Student: The target is a bacterial Fe-S oxidoreductase, with this sequence: MQLGTRWSVGATAPEAVPPAVRVAIASEEQILRDQQVDTTAWRWTLTWLERRPVVELDDGTTIRQHADGSISLTRPDPDDD

The starting antibody Fv, numbered sequentially along each chain, is: VH: QVQLQESGPGLVKPSETLSLTCTVSGFSVGDYILHWVRQAPGKGLEWLGVIDGDGNTEYNTPFTSRLTISVDTSKNQFSLKLSSVTAADTAVYYCARSNAVYLDHWGQGTLVTVSS VL: EIVLTQSPDFQSVTPKEKVTITCRASQSVDDELHWYQQKPDQSPKLLIKHASILQSGIPSRFSGSGSGTDFTLTINSLEAEDAATYYCQQTYSEPWTFGQGTKLEIK

Here is the predicted structure of the unmutated complex.
Amino acid sequence: MQLGTRWSVGATAPEAVPPAVRVAIASEEQILRDQQVDTTAWRWTLTWLERRPVVELDDGTTIRQHADGSISLTRPDPDDD
Amino acid sequence: QVQLQESGPGLVKPSETLSLTCTVSGFSVGDYILHWVRQAPGKGLEWLGVIDGDGNTEYNTPFTSRLTISVDTSKNQFSLKLSSVTAADTAVYYCARSNAVYLDHWGQGTLVTVSS
Amino acid sequence: EIVLTQSPDFQSVTPKEKVTITCRASQSVDDELHWYQQKPDQSPKLLIKHASILQSGIPSRFSGSGSGTDFTLTINSLEAEDAATYYCQQTYSEPWTFGQGTKLEIK
Repeated sequence: MQLGTRWSVGATAPEAVPPAVRVAIASEEQILRDQQVDTTAWRWTLTWLERRPVVELDDGTTIRQHADGSISLTRPDPDDD
Repeated sequence: QVQLQESGPGLVKPSETLSLTCTVSGFSVGDYILHWVRQAPGKGLEWLGVIDGDGNTEYNTPFTSRLTISVDTSKNQFSLKLSSVTAADTAVYYCARSNAVYLDHWGQGTLVTVSS
Repeated sequence: EIVLTQSPDFQSVTPKEKVTITCRASQSVDDELHWYQQKPDQSPKLLIKHASILQSGIPSRFSGSGSGTDFTLTINSLEAEDAATYYCQQTYSEPWTFGQGTKLEIK
């Protein structure tokens, strides 16, 4: 598996990130700002297995693009907390 | 509740094929990266490889000629086949998942012994 | 391949004491280093991700630090249930590798 790219919350996501995923990242970062969450130490991780991106925030929040182009966001399972 | 469970024969003869299945619940195999890791008795952890819900795989270099990982999204299962086994393949085999890189949930593990 | 070397291999420790385990990478892995706990006869459990981020549900006595090549797992007031083998793992470069493990026993 090719190791993904990491970047800080608030920084520009890598150019390889598809547009719909980039919008989802920006939306999640706005939610964090509105909730006044301290994300100073947090980073995103982009991982590719072939052409499908998975983007994960350090708290476990995950953004996926599916084969049909749709975007889903999942939060950590309650058992992970 | 997220759970992964390994199943398969605990004893395999040398030169034969080791075959294991991981059955998962609490999540869909299609949404995660799925891993196999093994641990020889009294030894450390060794990453074997991964598969995603579309069937894309990556294998650790020593295993590329012997290892096949597959997924069945309709059964919520993924599996491992390791051909031409020797005593060196005796280990506890774990299945695990990740969103991206770290393994946040692991199965209970199953011991496979390679012996005549 | 990136080799992870843990120190010590084994340590016998007294409850309530601070324990430090190190992991050294043969080349930089940035912050892509994770720590797992494996209790006897159990599967590994994720403790620390990305060098320093505590996994949800893990007691706050566990912490991680470091980046690049030198990393530390700290248990700040050891509990009896912390008797286990601890592994570091890098996910910076394939193949992904684990350290050889550090076994902690309680006196």

Tutor: Every structure and effect discussed here is predicted, and none comes from measurement.

Student: Heavy Asn56, in CDR-H2, rests against target Leu49 and Glu50. If heavy Asn56Lys were made, would binding suffer?

Tutor: Yes, predicted binding suffers, so the starting design remains the current lead. The variant cannot be placed reliably on the target, which leaves its contacts unknown. Lysine's length or positive charge may be a poor fit here.

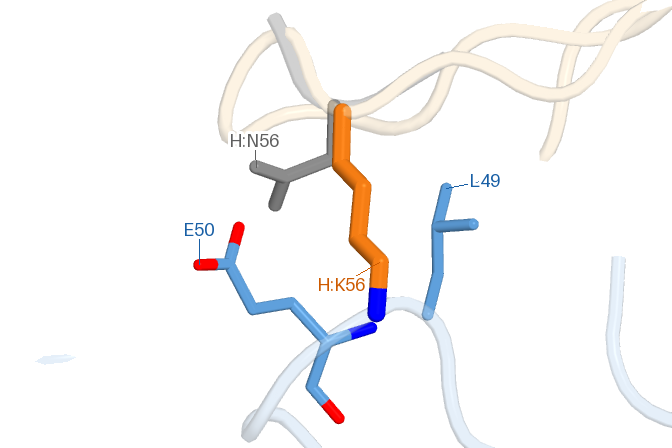
Heavy Asn56Lys is laid onto the earlier design's pose beside target Leu49 and Glu50, with the old side chain gray, the new one orange and target residues blue. Dashes in these pictures mark polar contacts in a single prediction; a bond that most other predictions lack is treated as absent in the text.

Student: Light Ser56, in CDR-L2, hydrogen-bonds to target Asp81 and the backbone of Asp80. Is light Ser56Arg a gain-of-affinity mutation?

Tutor: No, predicted affinity is about the same, and serine stays. Arginine forms a salt bridge with target Asp81 and leans on Pro76, but the serine's hydrogen bonds disappear, as do polar contacts elsewhere with target Arg6 and Gln2. The gains and losses probably cancel.

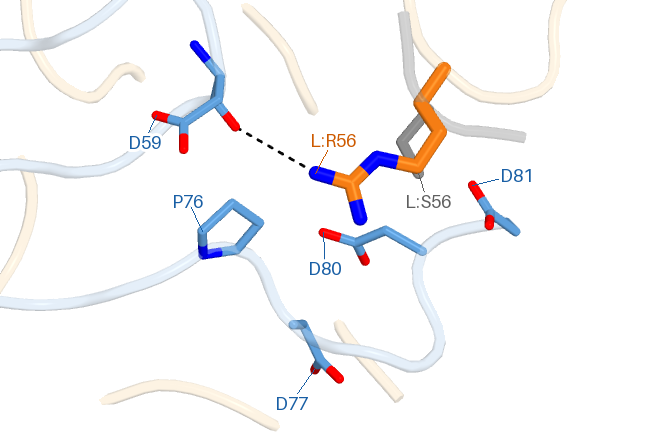
Light Ser56Arg is shown with target Asp59, Pro76, Asp77, Asp80 and Asp81.

Student: Heavy Glu58, in CDR-H2, lies against target Met1 and hydrogen-bonds to its backbone. Does heavy Glu58Asp weaken or strengthen the grip?

Tutor: It strengthens the modelled grip, and this design becomes the current lead. Aspartate keeps the backbone hydrogen bond, though not the packing. A shorter, less flexible acid may make that bond at a lower cost in freedom of motion, but the contacts alone do not explain the gain.

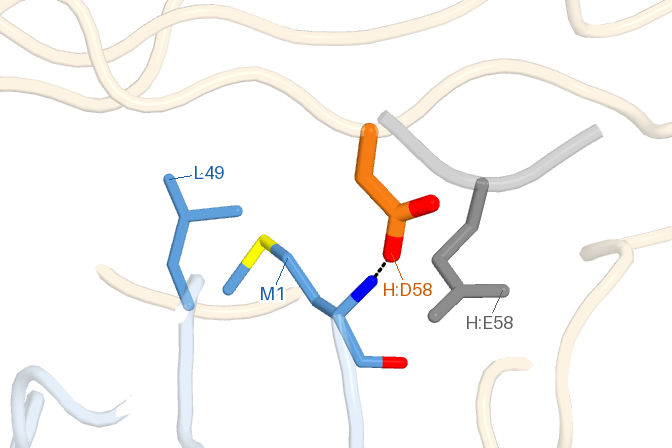
Heavy Glu58Asp is shown with target Met1 and Leu49.

Student: Heavy His105, in CDR-H3, only grazes target Asp80. Would binding suffer with heavy His105Lys?

Tutor: No, it is predicted to hold steady, so the current lead keeps histidine. Lysine makes a salt bridge with target Asp80, and heavy Asp54 gains one with target Arg52. Such pairs may barely repay the cost of pulling charges away from water.

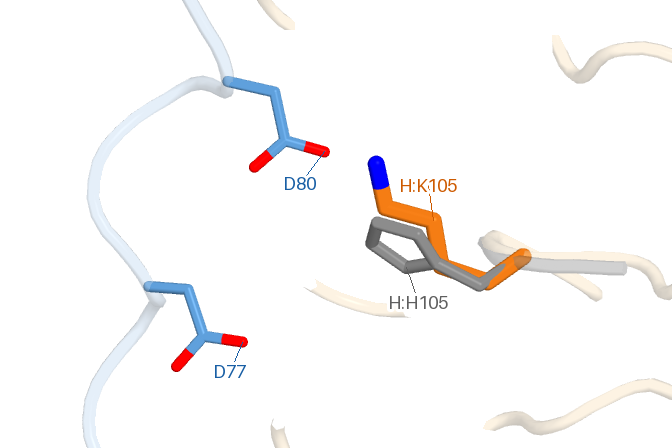
Heavy His105Lys is shown with target Asp77 and Asp80.

Student: Light Glu32, in CDR-L1, touches target Leu3 and forms a salt bridge with Arg6. Does light Glu32Phe raise affinity?

Tutor: Yes, computed affinity improves, and the mutation joins heavy Glu58Asp in the current lead. Phenylalanine lies against Arg6 and Thr45 on the target's strands, while heavy His105 gains a hydrogen bond to target Asp80. A broad ring covering that surface seems worth more than the salt bridge it replaces.

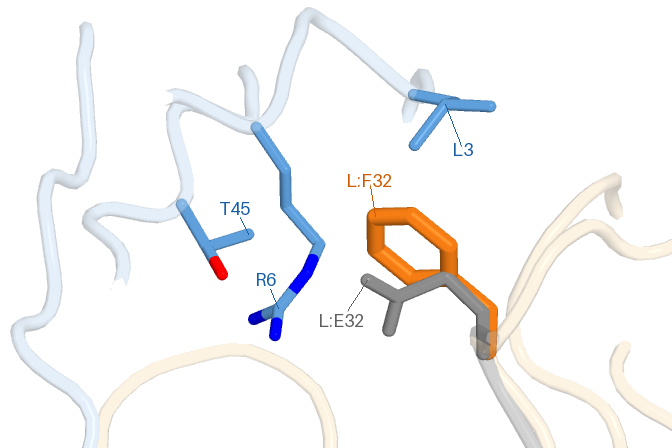
Light Glu32Phe is shown with target Leu3, Arg6 and Thr45.

Student: Heavy Gly30, in CDR-H1, has no lasting contact with the target. Does heavy Gly30Ser loosen or tighten the grip?

Tutor: Neither, the predicted grip is essentially unchanged, and glycine stays. Serine finds no steady partner either, which probably explains why it matters so little.

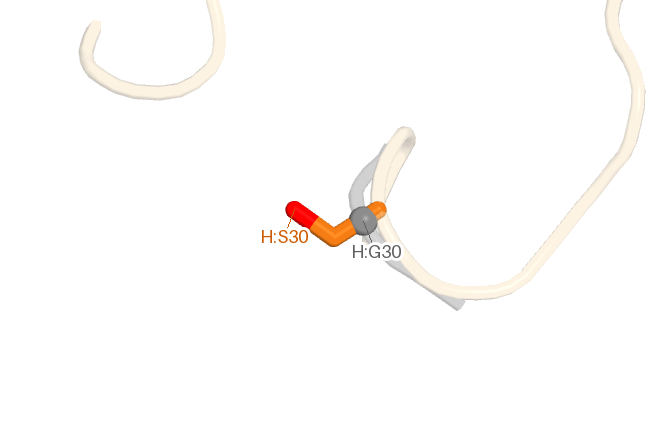
Heavy Gly30Ser is shown with no target residue close enough to draw.

Student: Heavy Asp58 hydrogen-bonds to the backbone of target Met1. If heavy Asp58Ile were made, would binding suffer?

Tutor: Yes, binding is expected to suffer, so aspartate is kept. Isoleucine reaches target Leu49, but its side chain cannot hydrogen-bond to Met1. The bonds from heavy Thr57 to target Glu50 and from heavy His105 to target Asp80 also go. The new hydrophobic contact apparently cannot cover these losses.

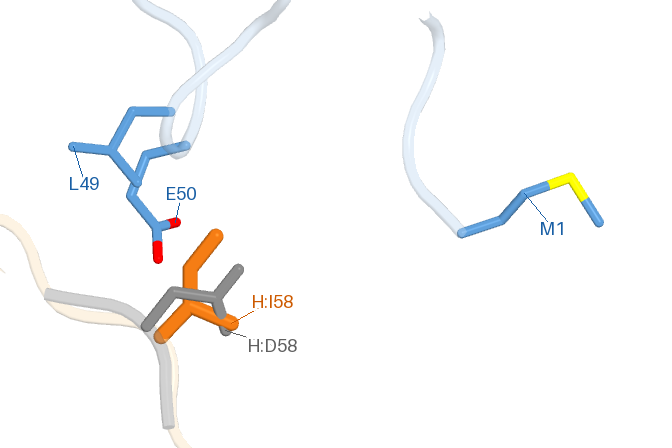
Heavy Asp58Ile is shown with target Met1, Leu49 and Glu50.

Student: Heavy Asp104, in CDR-H3, makes no steady target contact in the current lead. Is heavy Asp104Ser a gain-of-affinity mutation?

Tutor: Yes, predicted affinity improves, and the current lead takes on the serine. It has no steady contact either, but in the starting design the aspartate sits near target Asp80, so removing its charge may ease repulsion. Shifts elsewhere could also matter: the heavy Gly30 backbone bonds to target Arg64 and heavy Val50 meets target Leu49, although heavy Asn99 loses its bond to target Thr62.

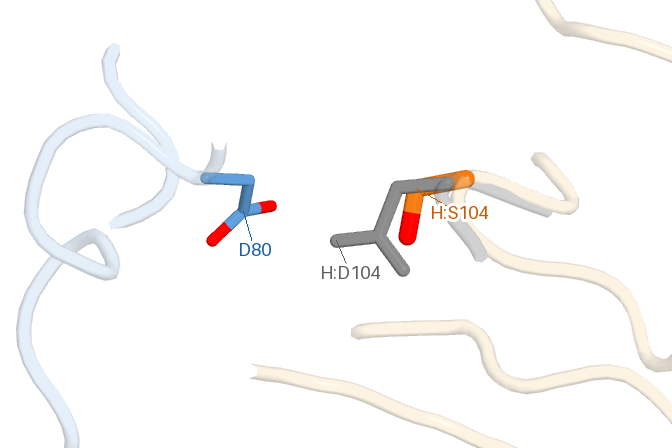
Heavy Asp104Ser is shown with target Asp80.

Student: Heavy Val101, also in CDR-H3, sits against target Thr45 and Thr47. Does heavy Val101Asn weaken or strengthen the grip?

Tutor: It weakens the computed grip, and valine stays. Asparagine only brushes those threonines and target Glu56. Valine's branched, nonpolar side chain probably fits the threonine methyl groups better than an amide that favors water.

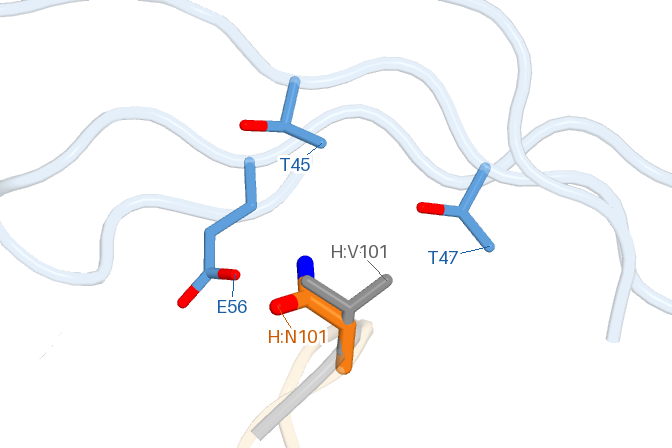
Heavy Val101Asn is shown with target Thr45, Thr47 and Glu56.

Student: Light Phe32 now covers target Gly4, Arg6 and Thr45. Would light Phe32Asp hurt binding?

Tutor: Yes, predicted binding suffers greatly, so the current lead keeps phenylalanine. Aspartate makes only glancing contact with target Gly4 and Arg6. It seems to give up the ring's packing while being too short to recover the salt bridge that glutamate makes here.

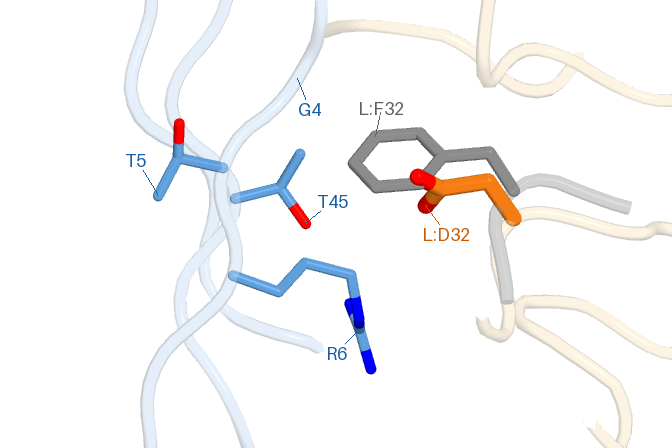
Light Phe32Asp is shown with target Gly4, Thr5, Arg6 and Thr45.

Student: Light Glu94, in CDR-L3, rests on target Met1 and hydrogen-bonds to its backbone. Does light Glu94Ser bring a gain in affinity?

Tutor: Yes, modelled affinity improves, making this the current lead. Serine bonds to target Met1 backbone to backbone, and light Tyr92 does the same with target Gly4. Heavy Asp54 also meets target His66, while light Lys49 loses its bond to target Asp58. The smaller side chain may let the loop settle closer to the target's first residues.

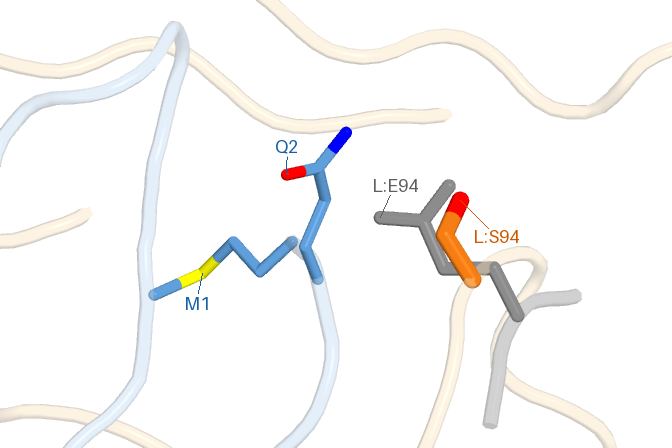
Light Glu94Ser is shown with target Met1 and Gln2.

Student: In this current lead, light Phe32 spans target Gly4, Thr5, Arg6 and Thr45. Does light Phe32Val loosen or tighten the grip?

Tutor: It loosens the predicted grip, and phenylalanine stays. Valine lies against target Leu3 instead, and the backbone bond from light Tyr92 moves from target Gly4 to Leu3. Being hydrophobic is apparently not enough, and the position seems to need the ring's reach and flat face.

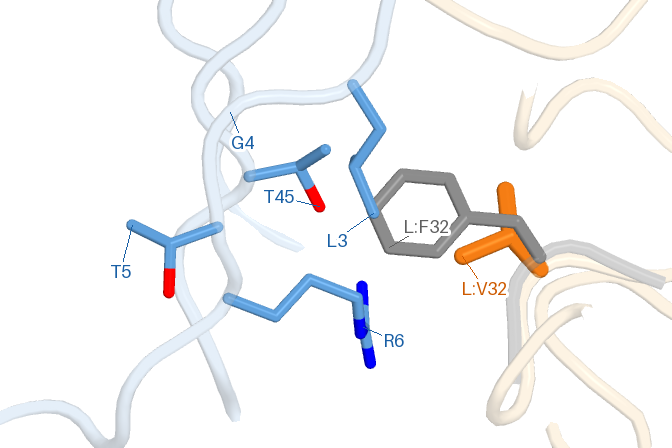
Light Phe32Val is shown with target Leu3, Gly4, Thr5, Arg6 and Thr45.

Student: The backbone of heavy Gly30 now hydrogen-bonds to target Arg64. If heavy Gly30Ser were made in this setting, would binding suffer?

Tutor: No, it is expected to hold steady, and the current lead stands. Serine keeps the same bond, presumably because it requires only the backbone.

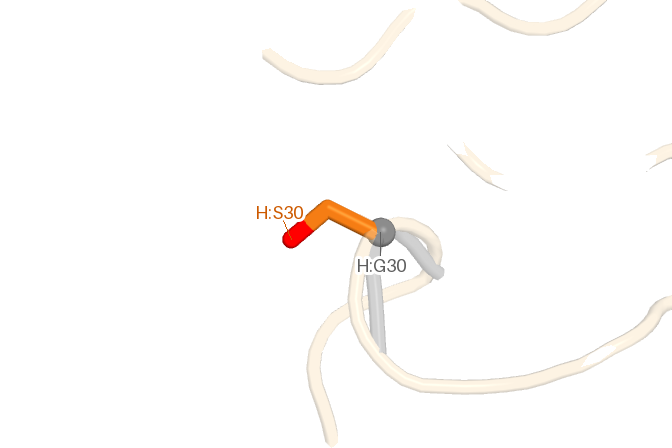
Heavy Gly30Ser appears without target residues, as none is near enough to draw.

Student: Heavy Asn56 still touches target Leu49 and Glu50. Is heavy Asn56Asp a gain-of-affinity mutation?

Tutor: No, computed affinity is about the same, so asparagine stays. Aspartate keeps both contacts and adds a salt bridge with target Arg52, but heavy Thr57 loses its backbone bond to target Glu50, possibly an even trade. That nearby arginine might also be why lysine fares poorly here.

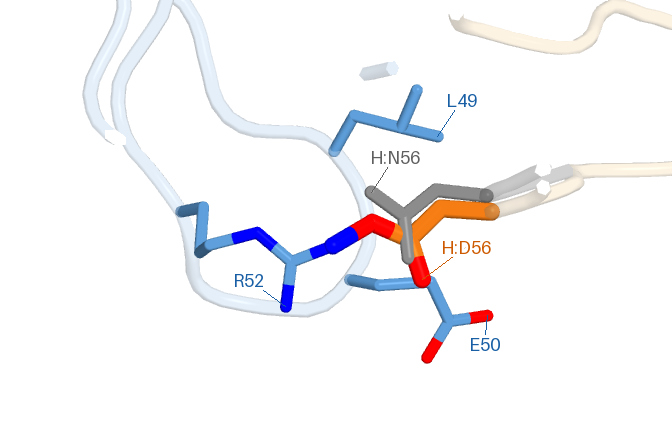
Heavy Asn56Asp is shown with target Leu49, Glu50 and Arg52.

Student: Given the backbone bond from heavy Gly30 to target Arg64, does heavy Gly30Ala weaken or strengthen the grip?

Tutor: Neither, the modelled grip is essentially unchanged, and glycine is retained. Alanine preserves the bond, and its methyl group appears neither to help nor to obstruct.

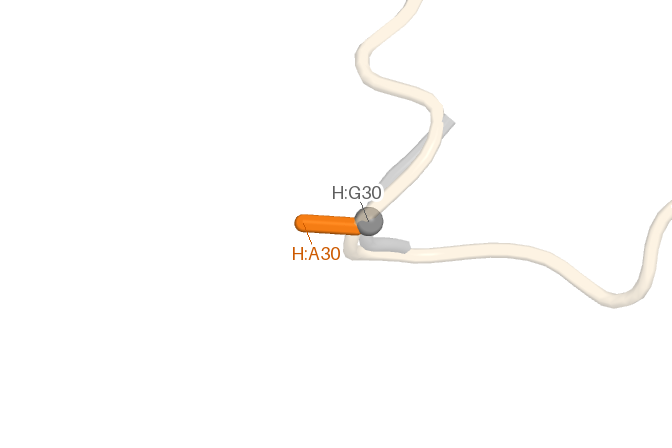
Heavy Gly30Ala is shown with no target residue close enough to draw.

Student: Which design is best overall?

Tutor: The one carrying heavy Glu58Asp + heavy Asp104Ser + light Glu32Phe + light Glu94Ser. It is predicted to bind far better than the start, and its interface is modelled with confidence. Its sequence is: VH: QVQLQESGPGLVKPSETLSLTCTVSGFSVGDYILHWVRQAPGKGLEWLGVIDGDGNTDYNTPFTSRLTISVDTSKNQFSLKLSSVTAADTAVYYCARSNAVYLSHWGQGTLVTVSS VL: EIVLTQSPDFQSVTPKEKVTITCRASQSVDDFLHWYQQKPDQSPKLLIKHASILQSGIPSRFSGSGSGTDFTLTINSLEAEDAATYYCQQTYSSPWTFGQGTKLEIK

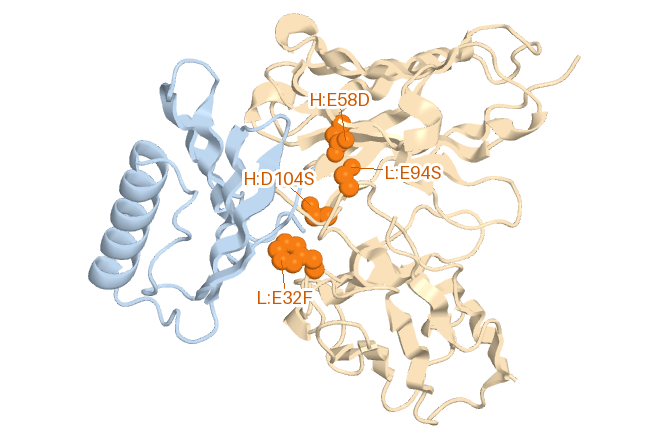
The whole final complex shows the target in pale blue and the binder in pale orange, with side chains that differ from the start as orange spheres.

Student: What does this target want from a binder?

Tutor: The predictions favor close packing on its strands, with an aromatic ring at light 32 over target Arg6 and Thr45, and a nonpolar valine at heavy 101 against target Thr45 and Thr47. Around target Met1, they favor a short acid at heavy 58 and a small residue at light 94, both bonding to the target's backbone. At heavy 104, neutral serine does better than aspartate.

The modelled interface also includes heavy Asn99 and Tyr102 bonding to target Glu56, heavy Arg97 pairing with target Asp80, and light Asp31 pairing with target Arg6. Heavy Ile33, heavy Val50 and light Trp96 gather around target Met1. None of these binder positions is varied, so their individual worth is unknown.

The predictions argue against an acid or valine at light 32, asparagine at heavy 101, isoleucine at heavy 58 and lysine at heavy 56. Glycine, alanine and serine serve about equally at heavy 30, and new salt bridges from light 56, heavy 56 or heavy 105 bring no clear predicted gain.